# Fitting a nanobody to a cAMP phosphodiesterase

The target, a cAMP phosphodiesterase from Synechococcales (possibly a single domain): MALPLLLAGGAAQAAPATQAEMNLYTRIAAVNVCISRTAGVDFDKSVAIAGETIAQLIQGQHQGQIQQVPGKTLTIEELRKGSINSAVLGAAEICPKSVPPEVMKKVEAALKQAGAKAPAPSK

The starting nanobody: QVQLQESGGGLVQAGGSLRLSCAASGTISFVIYTGWYRQAPGKERELVASITESGITNYADSVKGRFTISRDNAKNTVYLQMNSLKPEDTAVYYCAVVYRKDFVTIELGDYWGQGTQVTVSS

Computed backbone of the complex, before any changes:
């Protein structure tokens, strides 16, 4: 009598991506962009590939759900857009020289705009 | 609604140390970085230290080697350890968090604390 060899507990439930997982995915996407750029892939293709990779991972592993977006299942189109934006921001952080100057200017302007909302000085 | 609260400021003798804390009242999604800014009377506000979500730190030249920024994710708190304090470090210190407003768009937001006074006497 052969005993089933499936000794793992019940099938793992897909869970929303945790903050730690999303941080890791963003880093992987950013590094992928940096490597692709060094290999001569143009920036638009580099971020599209890295973004699609992460989007497909989130869809497949997490059913389109992210803990930081509670109660929502993101469509693949939303996952692509968000993951491309993650790849752009991540690459700007870790390999700015590999990012086109016009893209770096937009990222820096957005970050400066956030800082411009600082409270008035005390005194 | 998330609030940032600075603490740890005060009066200290030159050469002394202080540790500032910036505690968030809740989890902020999609943080890009947390920064410590300072503003002395009659001067422009300057960024003195920052730490990104991935852990990359940056410092103003005037504080390198004396100040250390760190993060405790379990406590939602960012610290600024300030050693070898000088009278020129006297200022109001602010923390700020820059974040993505949602996963899909590239719109950024910020939260700011109300500031904590640091006074370094000679």
């Amino acid at each position: 009598m052969a005993l089933p060899l499936l000794l793992a507990g019940g099938a793992a439930q897909a869970a929303p991506a945790t903050q730690a997982e999303m941080n890791l995915y963003t880093r992987i996407a950013a590094v992928n962009v940096c490597i692709s750029r060094t290999a001569g892939v143009d920036f638009d293709k580099s971020v599209a590939i890295a973004g699609e990779t992460i989007a497909q991972l989130i869809q497949g592993q997490h059913q389109g759900q992210i803990q930081q977006v509670p109660g929502k299942t993101l469509t693949i189109e939303e996952l692509r857009k968000g993951s491309i934006n993650s790849a752009v921001l991540g690459a700007a952080e870790i390999c700015p020289k590999s990012v086109p100057p016009e893209v770096m200017k937009k990222v820096e302007a957005a970050l400066k705009q956030a800082g411009a909302k600082a409270p008035a000085p005390s005194k | 609604q998330v609030q940032l609260q600075e603490s740890g400021g005060g009066l200290v003798q030159a050469g002394g140390s202080l540790r500032l804390s910036c505690a968030a009242s809740g989890t902020i999604s999609f943080v890009i970085y947390t920064g410590w800014y300072r503003q002395a009377p009659g001067k422009e506000r300057e960024l003195v230290a920052s730490i990104t979500e991935s852990g990359i730190t940056n410092y103003a030249d005037s504080v390198k080697g004396r100040f250390t920024i760190s993060r405790d994710n379990a406590k939602n708190t960012v610290y600024l350890q300030m050693n070898s304090l000088k009278p020129e470090d006297t200022a109001v210190y602010y923390c700020a968090v820059v974040y993505r407003k949602d996963f899909v768009t590239i719109e950024l937001g910020d939260y700011w604390g109300q500031g904590t006074q640091v006074t370094v006497s000679s």

The site is mostly helical. The binder's CDR3 loop lies against the target helices bearing Gly82 and Leu111, CDR1 meets the target loop at Gln68, and CDR2 faces target Asn23, Arg27 and Glu93. Numbering runs sequentially along each chain, following no antibody scheme, and mutations always belong to the binder. All structures and changes in binding are predictions, not measurements. Each variant is built from and compared with the best design so far, called the reference.

## The polar edge and the pocket

F30L+E53S alters Phe30, which rests on target Gln68 and Val69, and Glu53, which hydrogen-bonds to target Asn23. The variant ranks worse. Leu30 reaches only Gln68, and Ser53 holds Asn23 through its backbone, so either shortened side chain could be responsible.

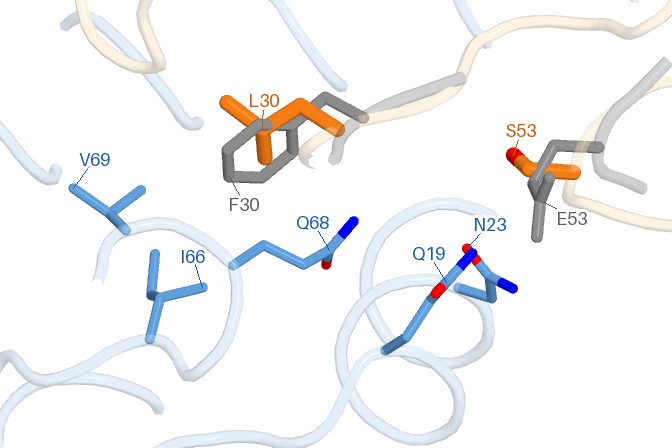
F30L+E53S near target Asn23, Gln68 and Val69, with old side chains gray, new ones orange and target residues blue. Throughout, dashed lines are the polar contacts of just the one model drawn; the text goes by what most predictions agree on, which may be fewer bonds.

E53G+F103W removes the same glutamate and enlarges Phe103, which sits in a pocket formed by target Met22, Ile66, Leu74, Leu79, Gly82 and Ser83. This is predicted to destabilize the complex. Gly53 makes no lasting contact, while Trp103 trades Leu79 for target Ser86 and hydrogen-bonds to the backbone of target Glu78. The cost could lie at either position.

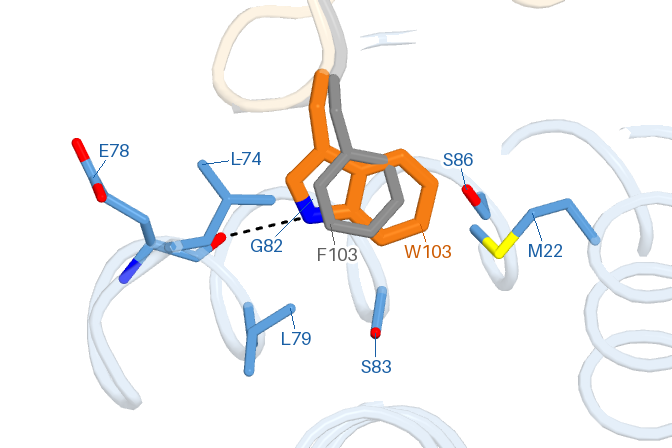
F103W among target Met22, Leu74, Glu78, Leu79 and Ser86.

## The helix around target Leu111 and its surroundings

In S29K+V98L, the outgoing serine touches target Gln68 and the valine touches target Ala114. By the model, binding becomes less likely. Yet Lys29 adds a hydrogen bond to the Gln68 backbone and Leu98 also reaches target Leu111. Apart from binder Tyr94 leaving target Pro119, the contacts offer little explanation.

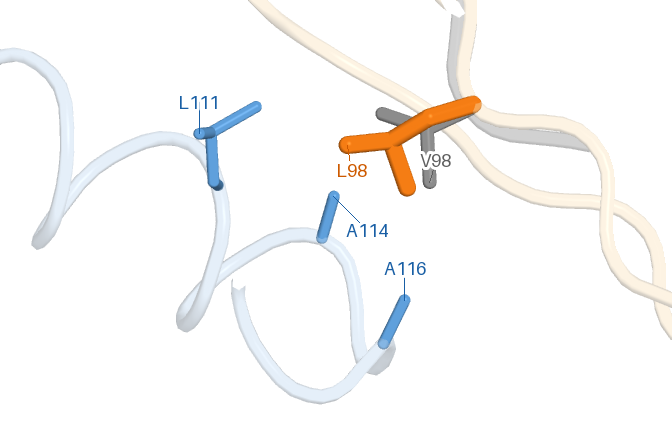
V98L beside target Leu111 and Ala114.

S29T+L108I changes that serine again, along with Leu108, which lies against target Ala110 and Leu111. The ranking is essentially unchanged, and the starting design remains the reference. Thr29 picks up target Gln19 while Ile108 lets go of Ala110, so small effects may cancel.

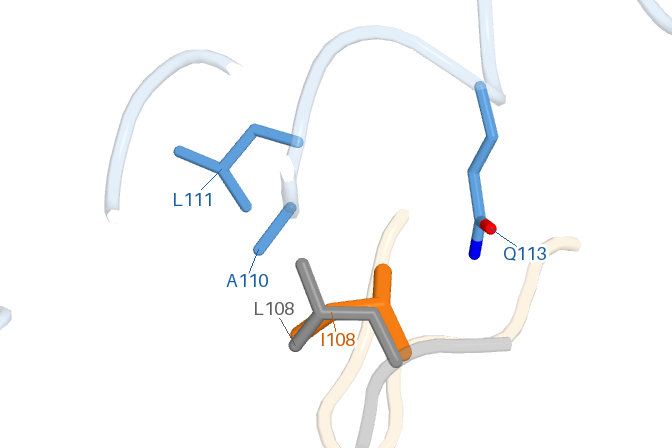
L108I beside target Ala110 and Leu111.

E53D+L108Y shortens the glutamate bonded to target Asn23 and swaps the leucine on target Ala110 and Leu111 for an aromatic residue. The pair ranks below the reference. Tyr108 extends to target Leu89 and Ala114, but Asp53 only grazes its neighbours. The lost hydrogen bond may outweigh the added packing, or the tyrosine hydroxyl may suit this nonpolar patch poorly.

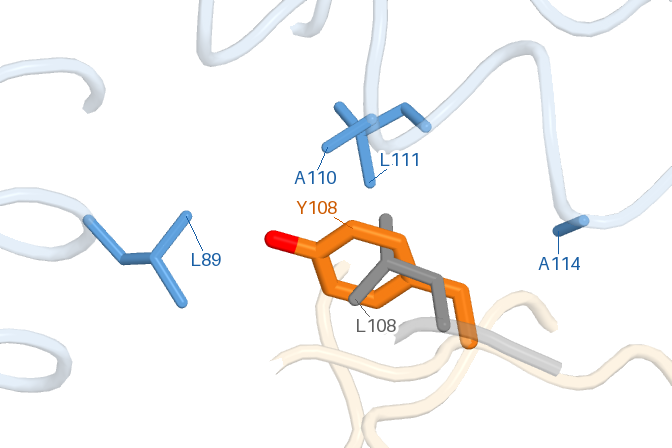
L108Y with target Leu89, Ala110, Leu111 and Ala114.

S29K+F30N+V104N+D110L replaces the CDR1 residues on target Gln68 and Val69, the valine on target Glu78 and Lys81, and the aspartate on target Ala114 and Lys117. By the model, this variant is far less likely to bind. It cannot be placed reliably, so its contacts are unknown. Turning the nonpolar side chains at 30 and 104 polar is one plausible cause.

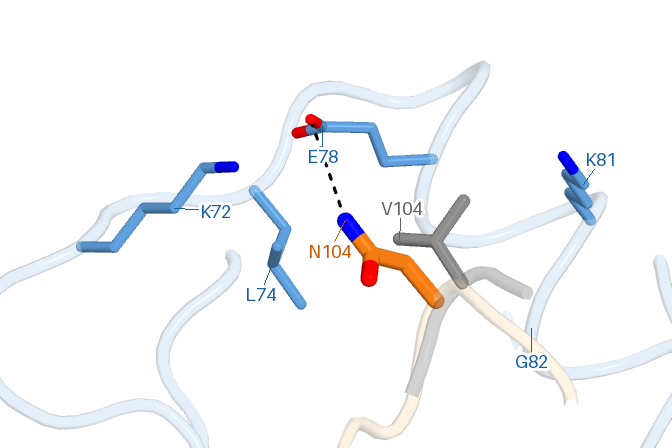
V104N with target Leu74, Glu78 and Lys81.

S54G+I56T+V98I+L108F spans two loops. In CDR2, Ser54 bonds to target Arg27 and Glu93, and Ile56 leans on Glu93; in CDR3, Val98 and Leu108 cover target Ala110, Leu111 and Ala114. The variant ranks better and becomes the reference. Gly54 keeps only the backbone bond to Arg27, Thr56 now hydrogen-bonds to Glu93, Ile98 makes glancing contact, and Phe108 adds target Leu89. A ring bridging two helices and a polar partner for Glu93 are both plausible gains, though neither is tested alone.

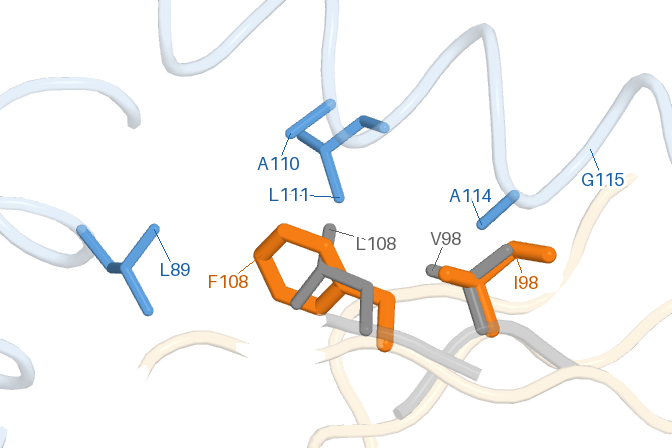
V98I+L108F against target Leu89, Ala110, Leu111 and Ala114.

## The helix around target Asn85 and the adjoining pocket

Y99R+I106M changes Tyr99, which has no stable target contact, and Ile106, which touches target Asn85. It is predicted to stabilize the complex, and both mutations carry forward. Arg99 also finds no steady partner, whereas Met106 stretches across target Asn85, Val88 and Leu89. That longer nonpolar reach is the likelier explanation, although an indirect effect of Arg99 remains possible.

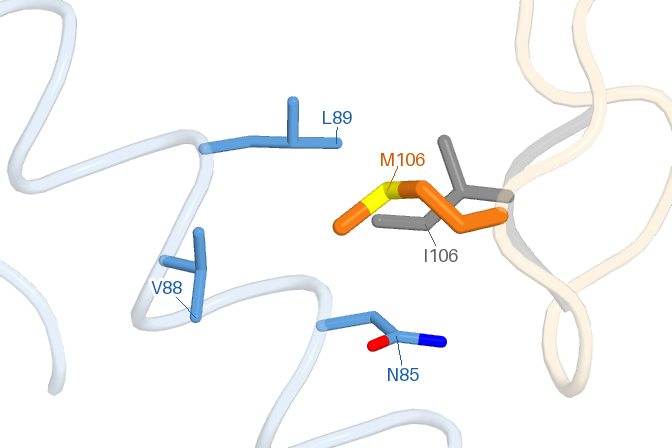
I106M beside target Asn85, Val88 and Leu89.

S29I+F103Y+V104S+M106K replaces that methionine, the serine at target Gln68, the pocket phenylalanine and the valine on target Glu78 and Lys81. The result ranks worse. Ile29 stays on Gln68, and Tyr103 adds target Ile58 and hydrogen bonds to target Ser83. However, Ser104 loses Lys81 and its backbone bond to target Asn85, and Lys106 retains only Asn85. Losses along the helix may outweigh any gain in the pocket.

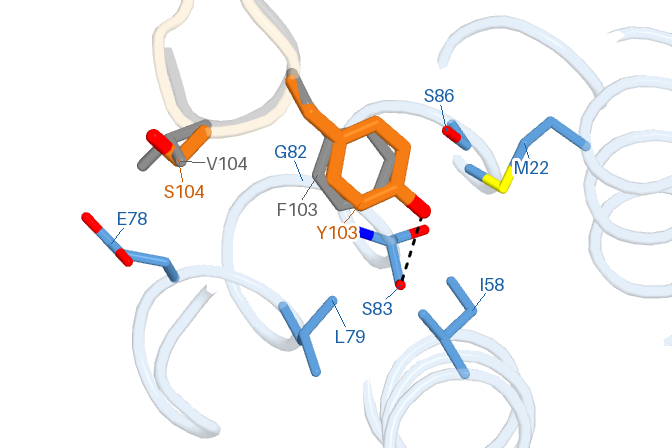
F103Y+V104S near target Met22, Ile58, Glu78 and Ser83.

G54Y+F103L puts a ring on Gly54, now only skimming target Arg27 and Glu93, and takes the ring out of the pocket. A large destabilization is predicted. Tyr54 settles against target Arg27, Glu93 and Ile94, but Leu103 scarcely meets the pocket walls, and binder Arg100 loses its bond to target Gly82. An underfilled pocket seems the likeliest cause.

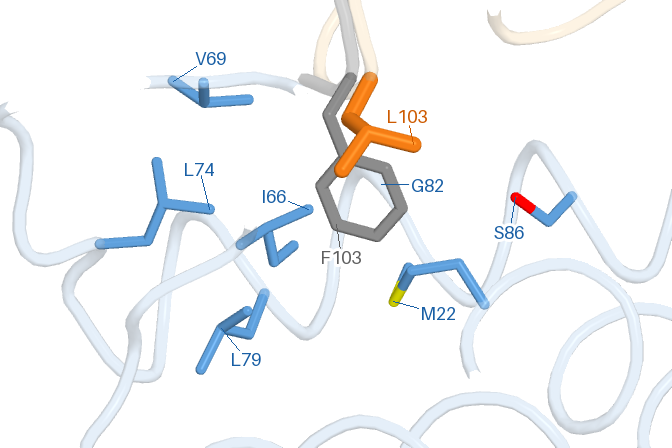
F103L among target Met22, Ile66, Leu74 and Gly82.

## The flanks at target Gln68, Glu93 and Ala114

T52N+E53T+M106H+D110S alters the residues bonded to target Glu93 and Asn23 respectively, the methionine across target Asn85, Val88 and Leu89, and Asp110, now against target Ala118. It ranks far worse. His106 hydrogen-bonds to Asn85 but leaves Val88 and Leu89, and Ser110 bonds to the backbone of target Ala114. Asn52 and Thr53 merely brush Glu93, and binder Thr56 loses its hold there too. The new bonds apparently cannot offset a loosened CDR2 and reduced nonpolar packing.

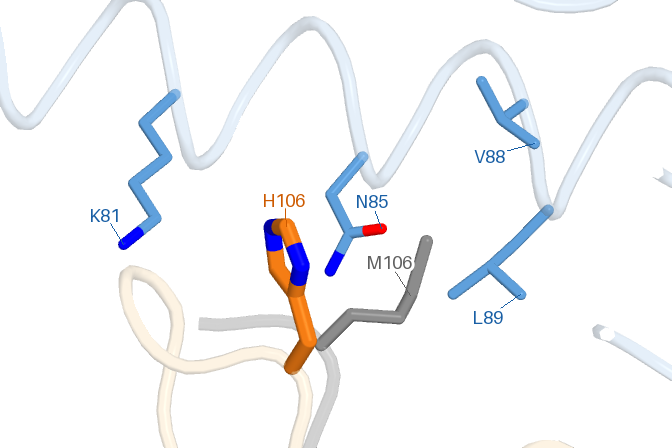
M106H with target Lys81, Asn85, Val88 and Leu89.

S29H+M106T revisits the serine on target Gln68 and the methionine across the Asn85 helix. The model makes this variant less likely to bind. His29 keeps Gln68, but Thr106 hardly reaches even Asn85, which suggests again that position 106 needs nonpolar length.

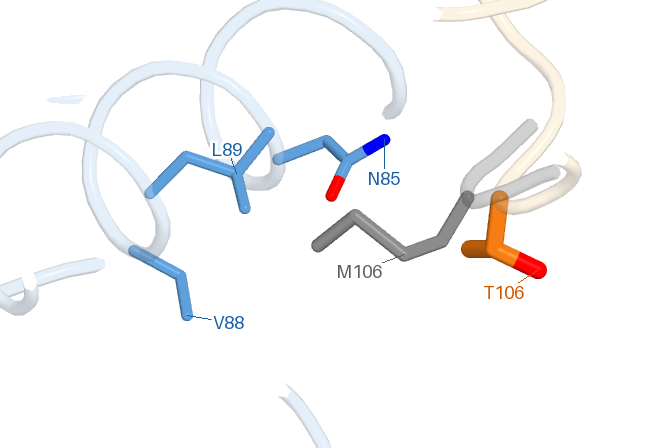
M106T beside target Asn85, Val88 and Leu89.

F30Y+D110M adds a hydroxyl to Phe30, which contacts target Gln68 and Val69, and replaces the aspartate on target Ala118. The complex is predicted to be greatly destabilized. Tyr30 loses Val69 and its backbone hydrogen bond to Gln68. Met110 lies on target Ala114 and Gly115, while binder Trp112 loses Gly115 and binder Ile32 loses target Leu111. Either larger side chain may disturb how the binder sits.

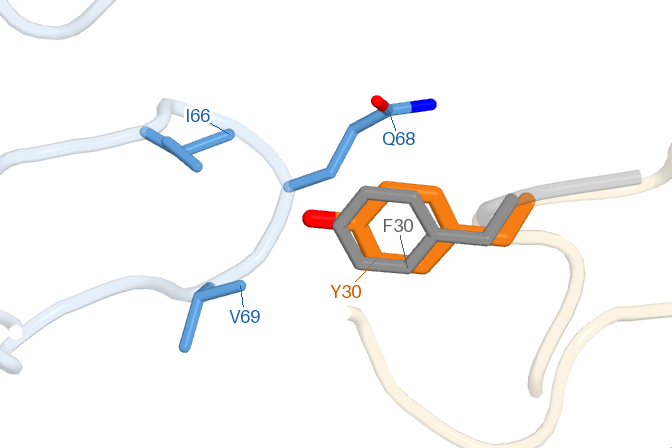
F30Y near target Ile66, Gln68 and Val69.

S29P+D110S changes the serine on target Gln68 and the aspartate on target Ala118. This pair ranks better and joins the reference. Pro29 keeps Gln68, and Ser110 hydrogen-bonds to the backbone of target Ala114. That bond may help, as may proline's stiffening of CDR1. The same D110S appears above in a far worse variant, a reminder that a group's outcome is no verdict on each member.

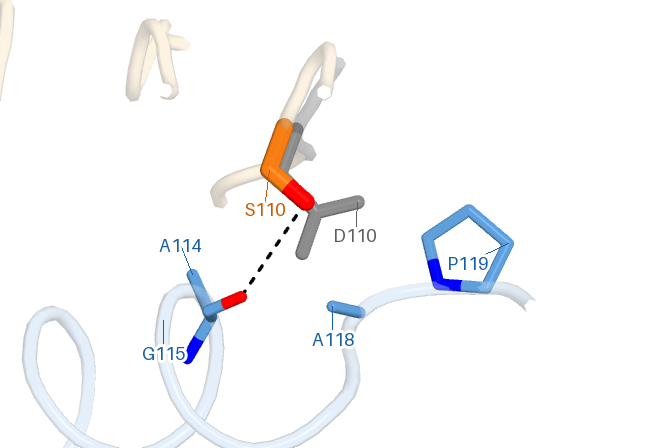
D110S with target Ala114, Gly115 and Ala118.

G54S+T56R restores serine where glycine skims target Arg27 and Glu93, and replaces the threonine bonded to Glu93. It ranks about level with the reference, which is kept. Ser54 hydrogen-bonds to both target residues, while Arg56 lies against Glu93 and target Ile94 without the threonine's bond. One polar attachment may simply substitute for another.

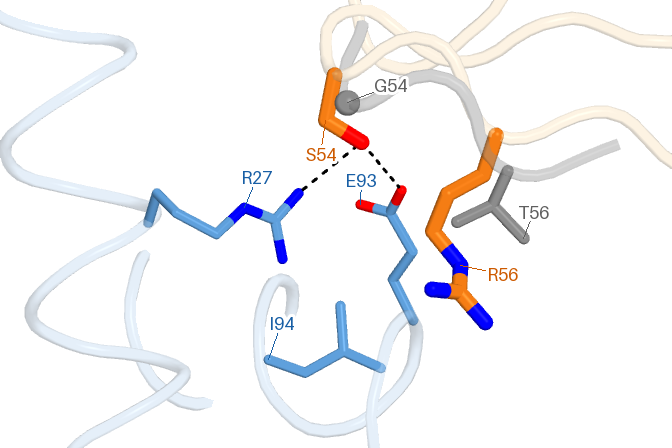
G54S+T56R near target Arg27, Glu93 and Ile94.

## The whole interface

The best design carries S29P+S54G+I56T+V98I+Y99R+I106M+L108F+D110S and ranks far better than the start, with a confidently predicted interface.

Its sequence: QVQLQESGGGLVQAGGSLRLSCAASGTIPFVIYTGWYRQAPGKERELVASITEGGTTNYADSVKGRFTISRDNAKNTVYLQMNSLKPEDTAVYYCAVIRRKDFVTMEFGSYWGQGTQVTVSS

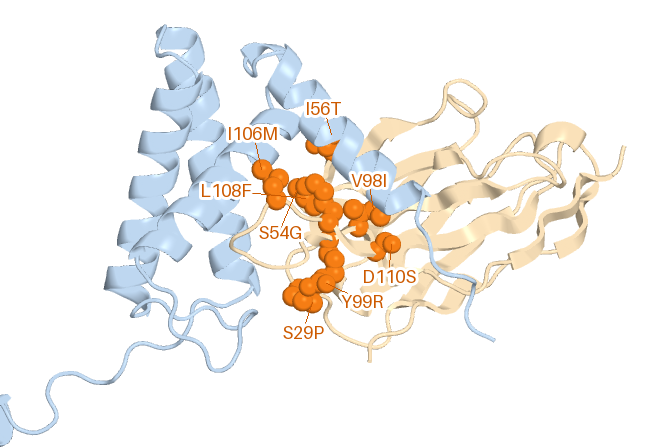
The final complex, with the target pale blue, the binder pale orange and side chains that differ from the start as orange spheres.

The predictions favor a largely nonpolar CDR3 face: Phe103 in the pocket, Val104 beside it, a long, flexible methionine at 106, and Phe108 spanning target Leu89 and Leu111. Binder Arg100 and Trp112 also contact the target, but are never varied. On the flanks, they favor binder Phe30 against target Val69, small hydroxyl side chains at 52 and 56 for target Glu93, and Pro29 together with Ser110. Serine at 54 with arginine at 56 does about as well.

They disfavor variants that shrink the pocket residue, put short or polar side chains at 106, make 104 polar, or replace Phe30. Every variant replacing binder Glu53 also ranks worse, although it has no steady contact in the final model. Because mutations are always tested in groups, each of these preferences remains an inference.